The binder covers a surface of the target, a bacterial DUF5615 domain-containing protein, where strands and their flanking helices and loops present a mixture of nonpolar and charged side chains. The structures here are modeled, so every binding effect is a prediction and none is a measurement.

Target: MKLLIDECVGPSVVRWLKEQNHDVVSIYDDFAGMKDVHVLQKSVTENRILITHDKDFGELIFKKKYQHCGILFLKLLDQQPTSTMRILERIITKHSNDLRNNFVIVTEVNIRIIKPQNSFEL

Starting minibinder: MKQKLIELLAKESKGIISEEDIAKDYDFYKFILKQMKENPGTEVYRADGNLSDKAILEELLKVLDEVEAEEAQ

In silico complex, binder last:
């Protein structure tokens, strides 16, 4: 899977995703300090699913109507790397086909897959 | 109606996400529910991989409508 990992997710999760043979770009490793708009633009340009803890991407997508190609937003009570990895493994295993072009919110209890109509029609 | 929406979100989580945690991010939860209402193809799955109960989602969206009606006054 082609992934862009936002700076806030952290390096342990990036290493684990690379070990799982995903094609990973890490903002933390290679583009530290990049603004959210530019992170989003890079994900679209490179056709990568964006993984983030930053709720501000919701505003970019739904209020400001920026183009995206899929966002996995992690809203976790427990942000320890091992807990994050377990949740990501479940999502990638069971819901990998639901990520492209969608805004996906993941908690410890559920997954909300929001299919924005205007992104589909543009 | 804000407190009713907070209680219902906590009930949906079976108490794993507390009312206190939901209240800290209330505006975000309300924003997400609004986007789900505006995008009717939205799907919700439980952590066990099964689809969420549609009755709970429908109740959440009804309470959201009541919250938004109160705020318009």
């Amino acid at each position: 899977m082609k992934l862009l990992i936002d700076e806030c997710v952290g390096p342990s999760v990036v290493r684990w995703l690379k070990e799982q043979n995903h094609d990973v770009v890490s903002i933390y490793d290679d583009f530290a300090g990049m603004k959210d708009v530019h992170v989003l633009q890079k994900s679209v340009t490179e056709n990568r699913i964006l993984i983030t803890h930053d709720k501000d991407f919701g505003e970019l997508i739904f209020k400001k109507k920026y183009q995206h190609c899929g966002i996995l937003f992690l809203k976790l009570l427990d942000q320890q790397p091992t807990s994050t990895m377990r949740i990501l493994e479940r999502i990638i295993t069971k819901h990998s086909n639901d990520l492209r072009n969608n805004f996906v919110i993941v908690t410890e209890v559920n997954i909300r897959i929001i299919k924005p109509q205007n992104s589909f029609e543009l | 109606m804000k407190q009713k929406l907070i209680e219902l979100l906590a009930k949906e989580s079976k108490g794993i996400i507390s009312e206190e945690d939901i209240a800290k991010d209330y505006d975000f939860y309300k924003f997400i529910l609004k986007q789900m209402k505006e995008n009717p193809g939205t799907e919700v799955y439980r952590a066990d991989g099964n689809l969420s109960d549609k009755a709970i989602l429908e109740e959440l969206l009804k309470v959201l409508d009541e919250v938004e009606a109160e705020e318009a006054q």

The binder's first helix and the loop after it sit by target Thr107, Val109 and Arg112. Its second helix crosses target Lys55, Phe62 and Lys75, and its strand pairs with the target's backbone from Val109 to Ile113. Each mutant is made from, and compared with, the template: the best design so far.

Hypothetically, would I17A/E43P/Y45F make this binder worse or better at binding? Much worse, the prediction says. Shortening loop residue Ile17 gives up target Thr107. In the strand, Pro43 keeps a backbone hydrogen bond to target Ile113 but loses the salt bridge to Lys115, while Phe45 retains the tyrosine's contacts. The three replacements cannot be judged separately.

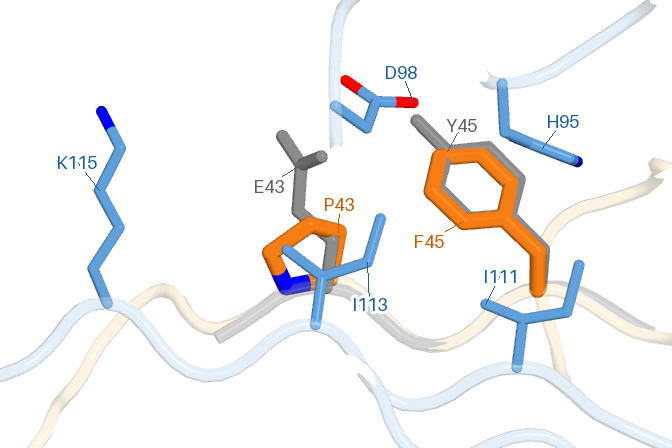
Y45F and E43P near target His95, Ile113 and Lys115, with old side chains gray, new ones orange and target residues blue. Each close-up shows one of several predicted models, with close polar atoms joined by dashes; the discussion ignores those that don't recur across predictions.

How does A72E stack up against the template on predicted binding? Roughly level. Position 72, in the binder's third helix, has no lasting contact with the target as either alanine or glutamate, which probably explains the indifference. Ala72 stays.

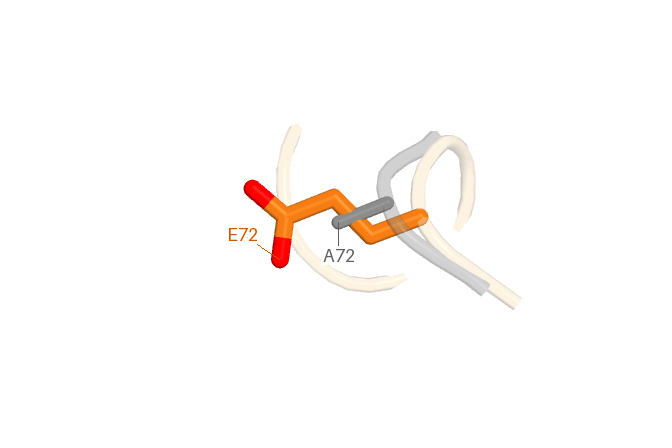
A72E, with no target residue near enough to draw.

In what direction, if any, would S13A/F31M move predicted binding? Upward, and this mutant becomes the template. Ala13, in the first helix, still meets target Val109, and losing a hydroxyl may suit that nonpolar neighbor. Met31, in the second helix, keeps the phenylalanine's contacts with target Gly58, Phe62 and Lys63. Its flexibility may let the helix settle, since binder Ile32 now reaches target Phe62 and Ile114. Either replacement could be responsible.

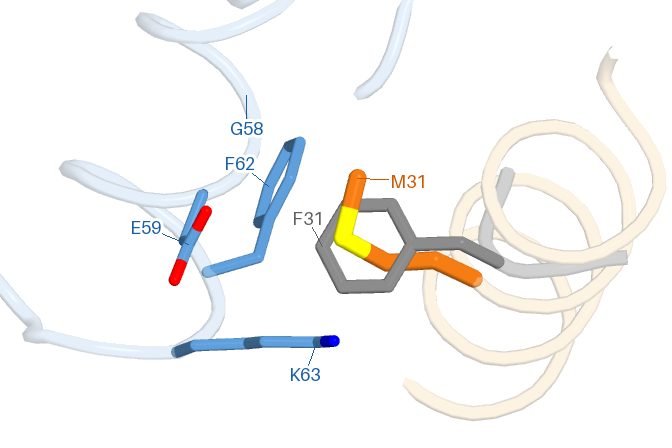
F31M beside target Gly58, Glu59, Phe62 and Lys63.

Is E12M/E43V expected to hurt or help binding? It is predicted to hurt badly. Both glutamates lose their salt bridges, helix residue 12 to target Arg112 and strand residue 43 to target Lys115. Met12 only grazes the target, and binder Ile17 and Val44 lose contact with target Val109 and Asn110, respectively. A nonpolar side chain is plausibly a poor partner for Arg112, though E12M is not tested alone.

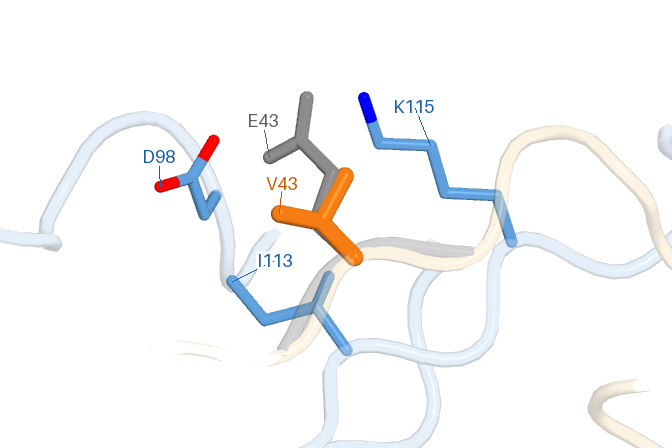
E43V near target Asp98, Ile113 and Lys115.

Would you rate A13I/M31H/M36H positive, negative or null for predicted affinity? Strongly negative, most likely. The model cannot place this mutant reliably, so its contacts are unknown. In the template, Ala13 rests against target Val109, Met31 against Phe62 and its neighbors, and Met36 against Arg112 and Ile114. Added bulk at 13, or polar rings in place of the second helix's methionines, could spoil that fit.

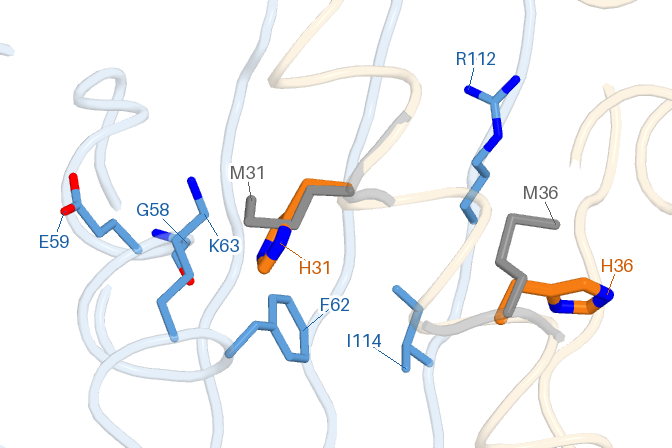
M31H and M36H, overlaid on the template's pose, near target Phe62, Lys63, Arg112 and Ile114.

Would A13Y/Y29S/Y45F make predicted binding worse or better? Far worse. Tyr13 reaches target Thr107 as well as Val109, but binder Ile17 loses Val109, perhaps crowded out by the ring. Ser29, in the second helix, keeps little of the tyrosine's contact with target Lys75. Phe45 again preserves the local contacts, although the salt bridge from binder Glu43 to target Lys115 disappears.

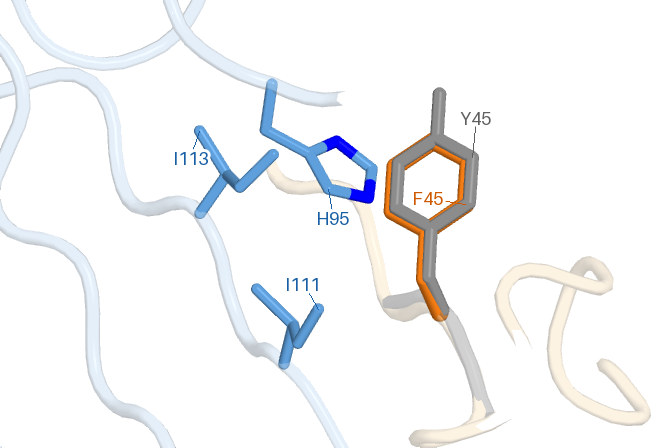
Y45F beside target His95, Ile111 and Ile113.

Where does E12R/A13F/I16Y stand against the template on predicted binding? Far behind it, with no dependable placement on the target. Arg12 would put a positive charge by target Arg112, where the glutamate forms a salt bridge. Aromatic rings at 13 and loop position 16 would both compete for room around target Val109. Repulsion and crowding are reasonable guesses.

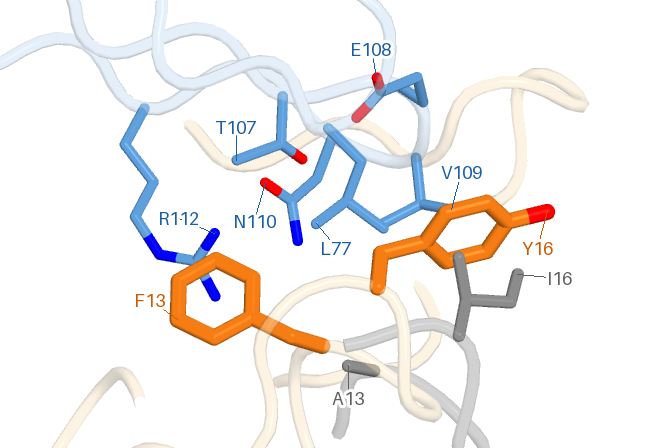
I16Y and A13F near target Thr107, Val109 and Arg112.

Which way, if at all, would D25E/Y45V shift predicted binding? Downward. The longer Glu25, in the second helix, keeps the salt bridges to target Lys55 and Lys75 but no longer nestles against Lys75. Val45 retains the backbone bond to target Ile111 and the contact with His95, yet falls short of Ile113. The charge pairs survive, so the cost may lie in looser packing.

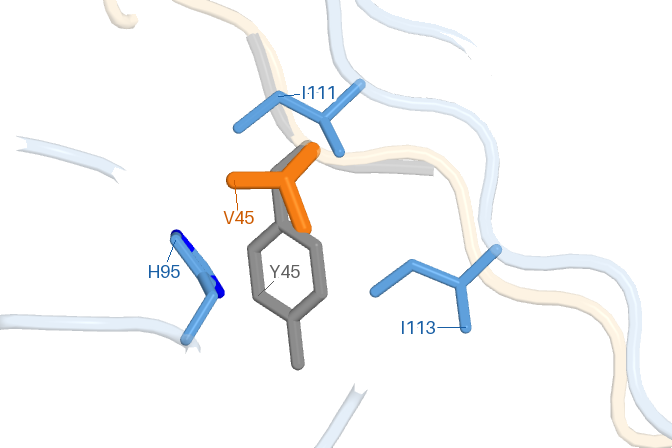
Y45V near target His95, Ile111 and Ile113.

Does M36A/Y45K hurt or help binding in the model? It hurts greatly, and the binder's position becomes uncertain. Alanine removes most of the side chain that lies against target Arg112 and Ile114. Lysine puts a flexible, charged chain where a ring covers target His95 and Ile113. Both replacements plausibly sacrifice nonpolar contact.

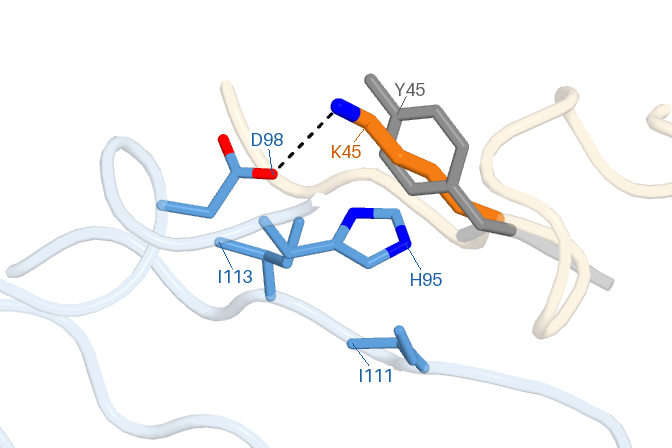
Y45K near target His95, Asp98, Ile111 and Ile113.

Is I17V positive, negative or null for predicted affinity? Negative, most likely. Ile17 reaches from its loop to target Thr107 and Val109, whereas valine, one carbon shorter, loses both and merely brushes Leu77. This replacement stands alone, so it is good evidence that reach matters here. It also suggests that I17A contributed to the earlier predicted loss.

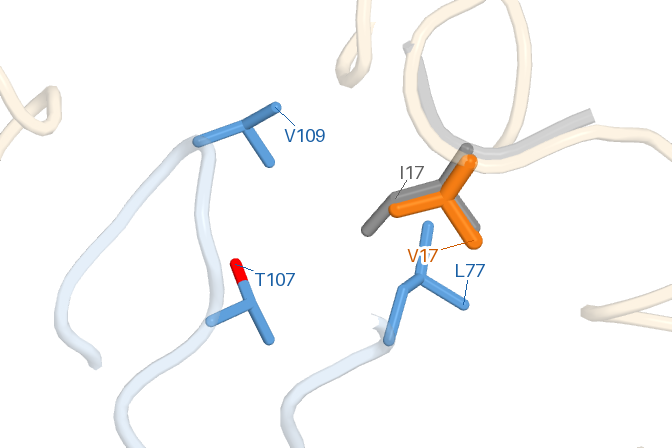
I17V among target Leu77, Thr107 and Val109.

Hypothetically, would T42S leave the binder worse or better at binding? Better, by prediction, and it joins the template. In the loop before the strand, Thr42 leans on target Ile114, while Ser42 instead hydrogen-bonds to the backbone of Lys115. Binder Tyr45 gains contact with target Ile111, and binder Asp48 gains a backbone hydrogen bond with target Lys94. Dropping the methyl group may free the hydroxyl to find its partner.

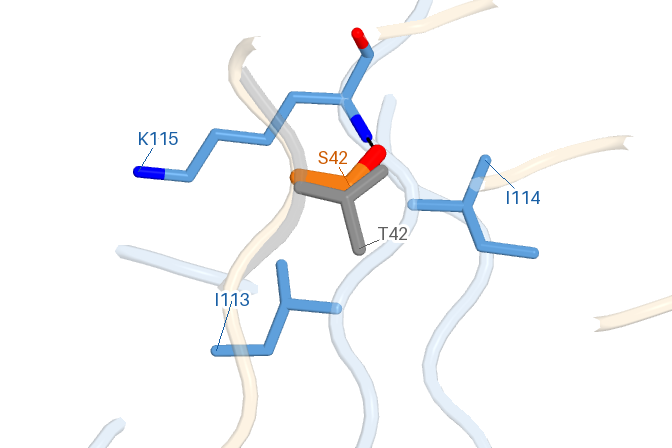
T42S beside target Ile113, Ile114 and Lys115.

How does V44L/Y45A/A47E compare with the template on predicted binding? It falls behind. Leu44 keeps the valine's contacts with target Asn110 and Arg112, and Glu47, just past the strand, adds a salt bridge to target Arg90. Ala45, however, keeps only its backbone bond, giving up side-chain contact with target His95, Ile111 and Ile113. Binder Ala13 also loses target Val109. The new charge pair apparently cannot offset the lost packing.

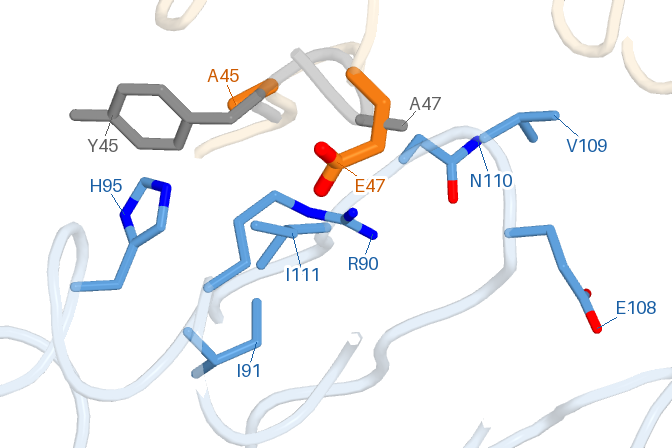
A47E and Y45A near target Arg90, His95, Val109 and Ile111.

In what direction, if any, would I16V/D21Y/E43R move modeled binding? It stays about where it is. Val16 still touches target Val109. Tyr21, in the second helix, lies against target Leu77, which the aspartate only skims, and hydrogen-bonds to Lys75. Arg43 gives up the salt bridge to target Lys115 but also removes a negative charge near Asp98. Gains and losses may cancel, and the template is unchanged.

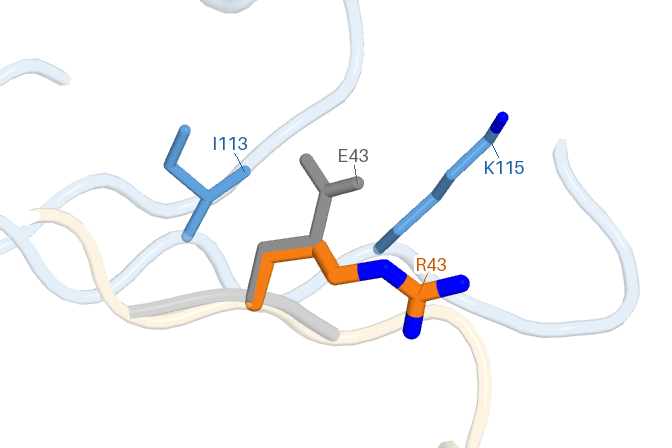
E43R near target Ile113 and Lys115.

Should F28Y/G49H hurt or help predicted binding? It hurts severely, and the model finds no convincing arrangement for the complex. In the template, Phe28 of the second helix sits among target Lys55, Phe73 and Lys75, where an added hydroxyl may not fit. Loop residue Gly49 lies close to target Lys94 and His95, and histidine could crowd them or restrict the turn. Either might be enough.

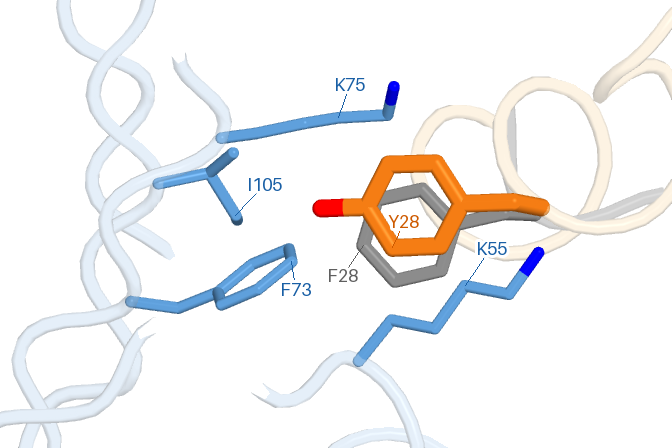
F28Y, overlaid on the template's pose, among target Lys55, Phe73, Lys75 and Ile105.

How would you rate D21Y/E43R for predicted affinity: positive, negative or null? Null, most likely, so it is not kept. Tyr21 again engages target Lys75 and Leu77, and Arg43 keeps the backbone bond to target Ile113 without a salt bridge. The Lys115 charge pair thus looks dispensable in this setting, which cautions against blaming its loss for the E43P and E43V results.

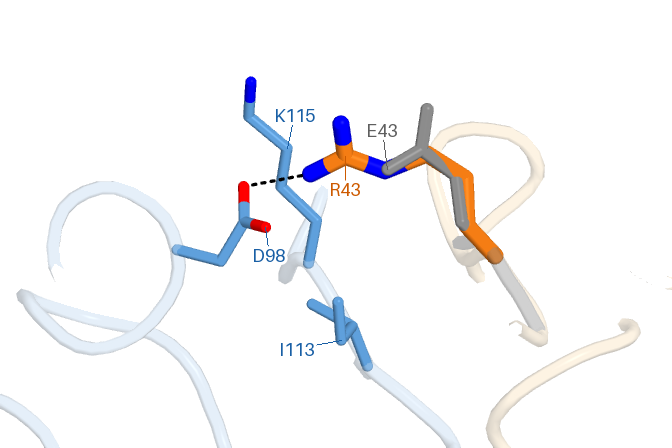
E43R near target Asp98, Ile113 and Lys115.

Would M36I/L60A make the modeled binding worse or better? Worse. Branched Ile36 still meets target Arg112 but misses Ile114, which the longer methionine reaches. Ala60, in the third helix, loses the leucine's faint contact with target Arg112. Lost reach at 36 is a plausible cause, although shrinking Leu60 could also loosen the binder's own fold.

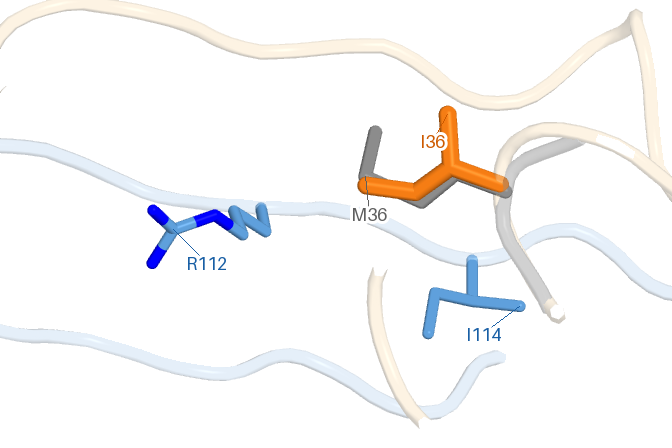
M36I beside target Arg112 and Ile114.

How does F28D/I32L/Y45V stack up against the template in predicted binding? Far behind it. Asp28 forms salt bridges with target Lys55 and Lys75 but abandons Phe73, and binder Asp25 loses its own bridge to Lys55. Leu32 keeps target Ile105 while losing Phe62 and Ile114, and Val45 again misses target Ile113. The new charges seem a poor trade for so much nonpolar contact.

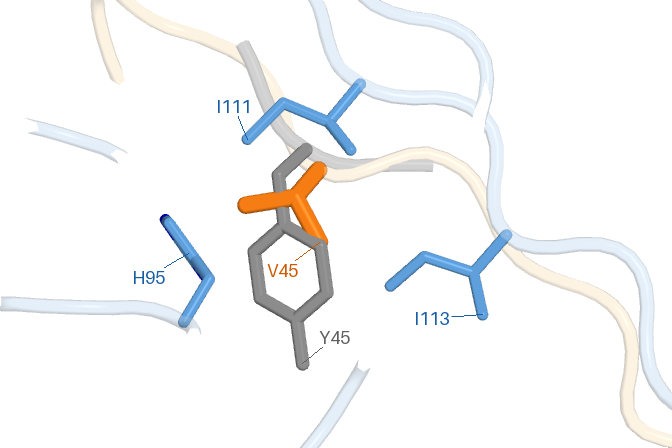
Y45V near target His95, Ile111 and Ile113.

Which way, if any, would I16V move predicted binding? Neither way to speak of, and Ile16 stays. Both side chains reach target Val109 from the loop, so the extra carbon appears unnecessary. The same shortening next door, at 17, loses contacts and lowers predicted binding.

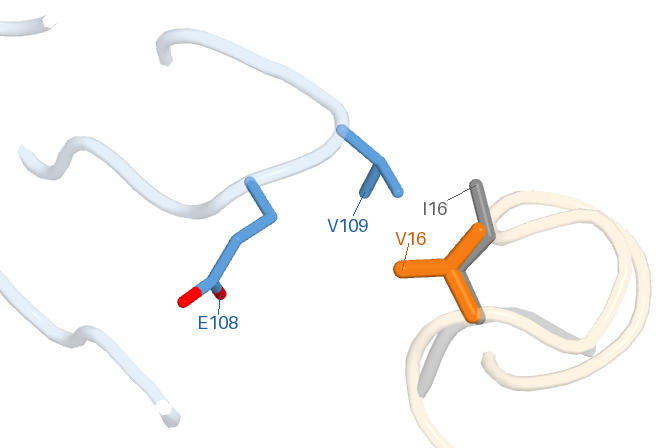
I16V beside target Glu108 and Val109.

Is Q35A/E43R/S52Q expected to hurt or help binding? It is predicted to help, and becomes the template. Ala35 keeps the glutamine's contacts with target Phe62 and Ile114, and a small, helix-favoring residue may suit this nonpolar spot. Binder Met31 gains target Glu59. Arg43 now forms a salt bridge with target Asp98, turning a like-charge encounter into an attraction. Loop position 52 has no lasting target contact before or after. The earlier Arg43 mutants lack this bridge and come out level, so arginine alone cannot take the credit.

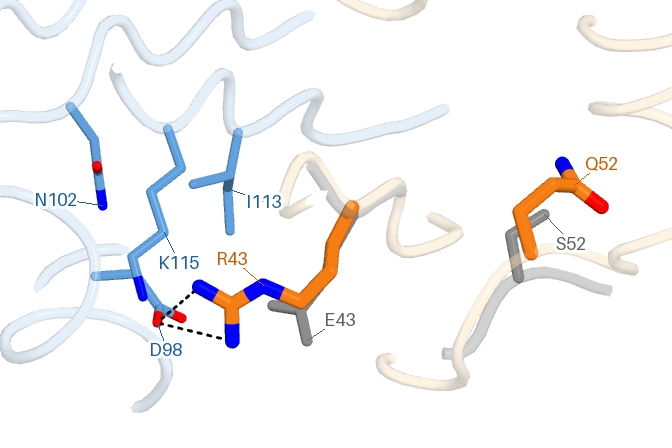
E43R and S52Q with target Asp98, Asn102, Ile113 and Lys115.

The best design overall carries S13A/F31M/Q35A/T42S/E43R/S52Q. It is predicted to bind far better than the start, and its interface is modeled with confidence.

Final sequence: MKQKLIELLAKEAKGIISEEDIAKDYDFYKMILKAMKENPGSRVYRADGNLQDKAILEELLKVLDEVEAEEAQ

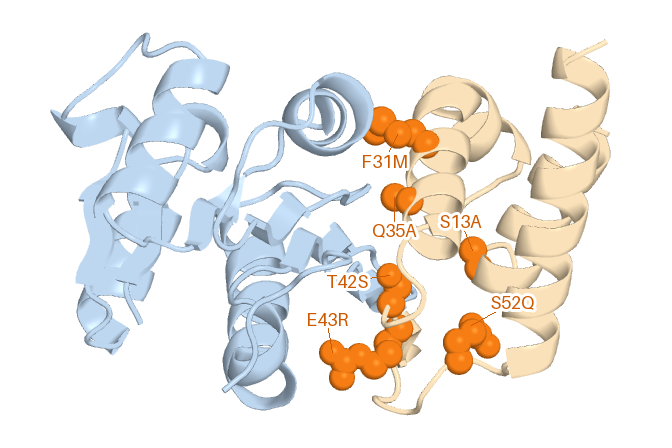
The final complex, with the target pale blue, the binder pale orange and side chains that differ from the start as orange spheres.

The predictions favor a binder whose strand pairs with the target's backbone, through positions 43, 45 and 47, with nonpolar side chains fitted closely around it. They favor Tyr45 over target His95 and Ile113, Phe28 against Phe73, and Met31, Ile32, Ala35 and Met36 across the patch containing Phe62, Ile105 and Ile114. Around target Val109, they prefer a small residue at 13, accept isoleucine or valine at 16, and call for the full reach of Ile17. The favored polar pairings are binder Glu12 with target Arg112, Asp25 with Lys55 and Lys75, Ser42 with the Lys115 backbone and, in the final combination, Arg43 with Asp98.

The models argue against bulk at 13, shortening 17, and trading nonpolar contact for extra salt bridges. Every mutant that replaces Phe28, Ile32, Met36 or Tyr45 also fares worse in prediction, though always alongside other replacements, so those preferences are less certain than the ones at 17 and 42.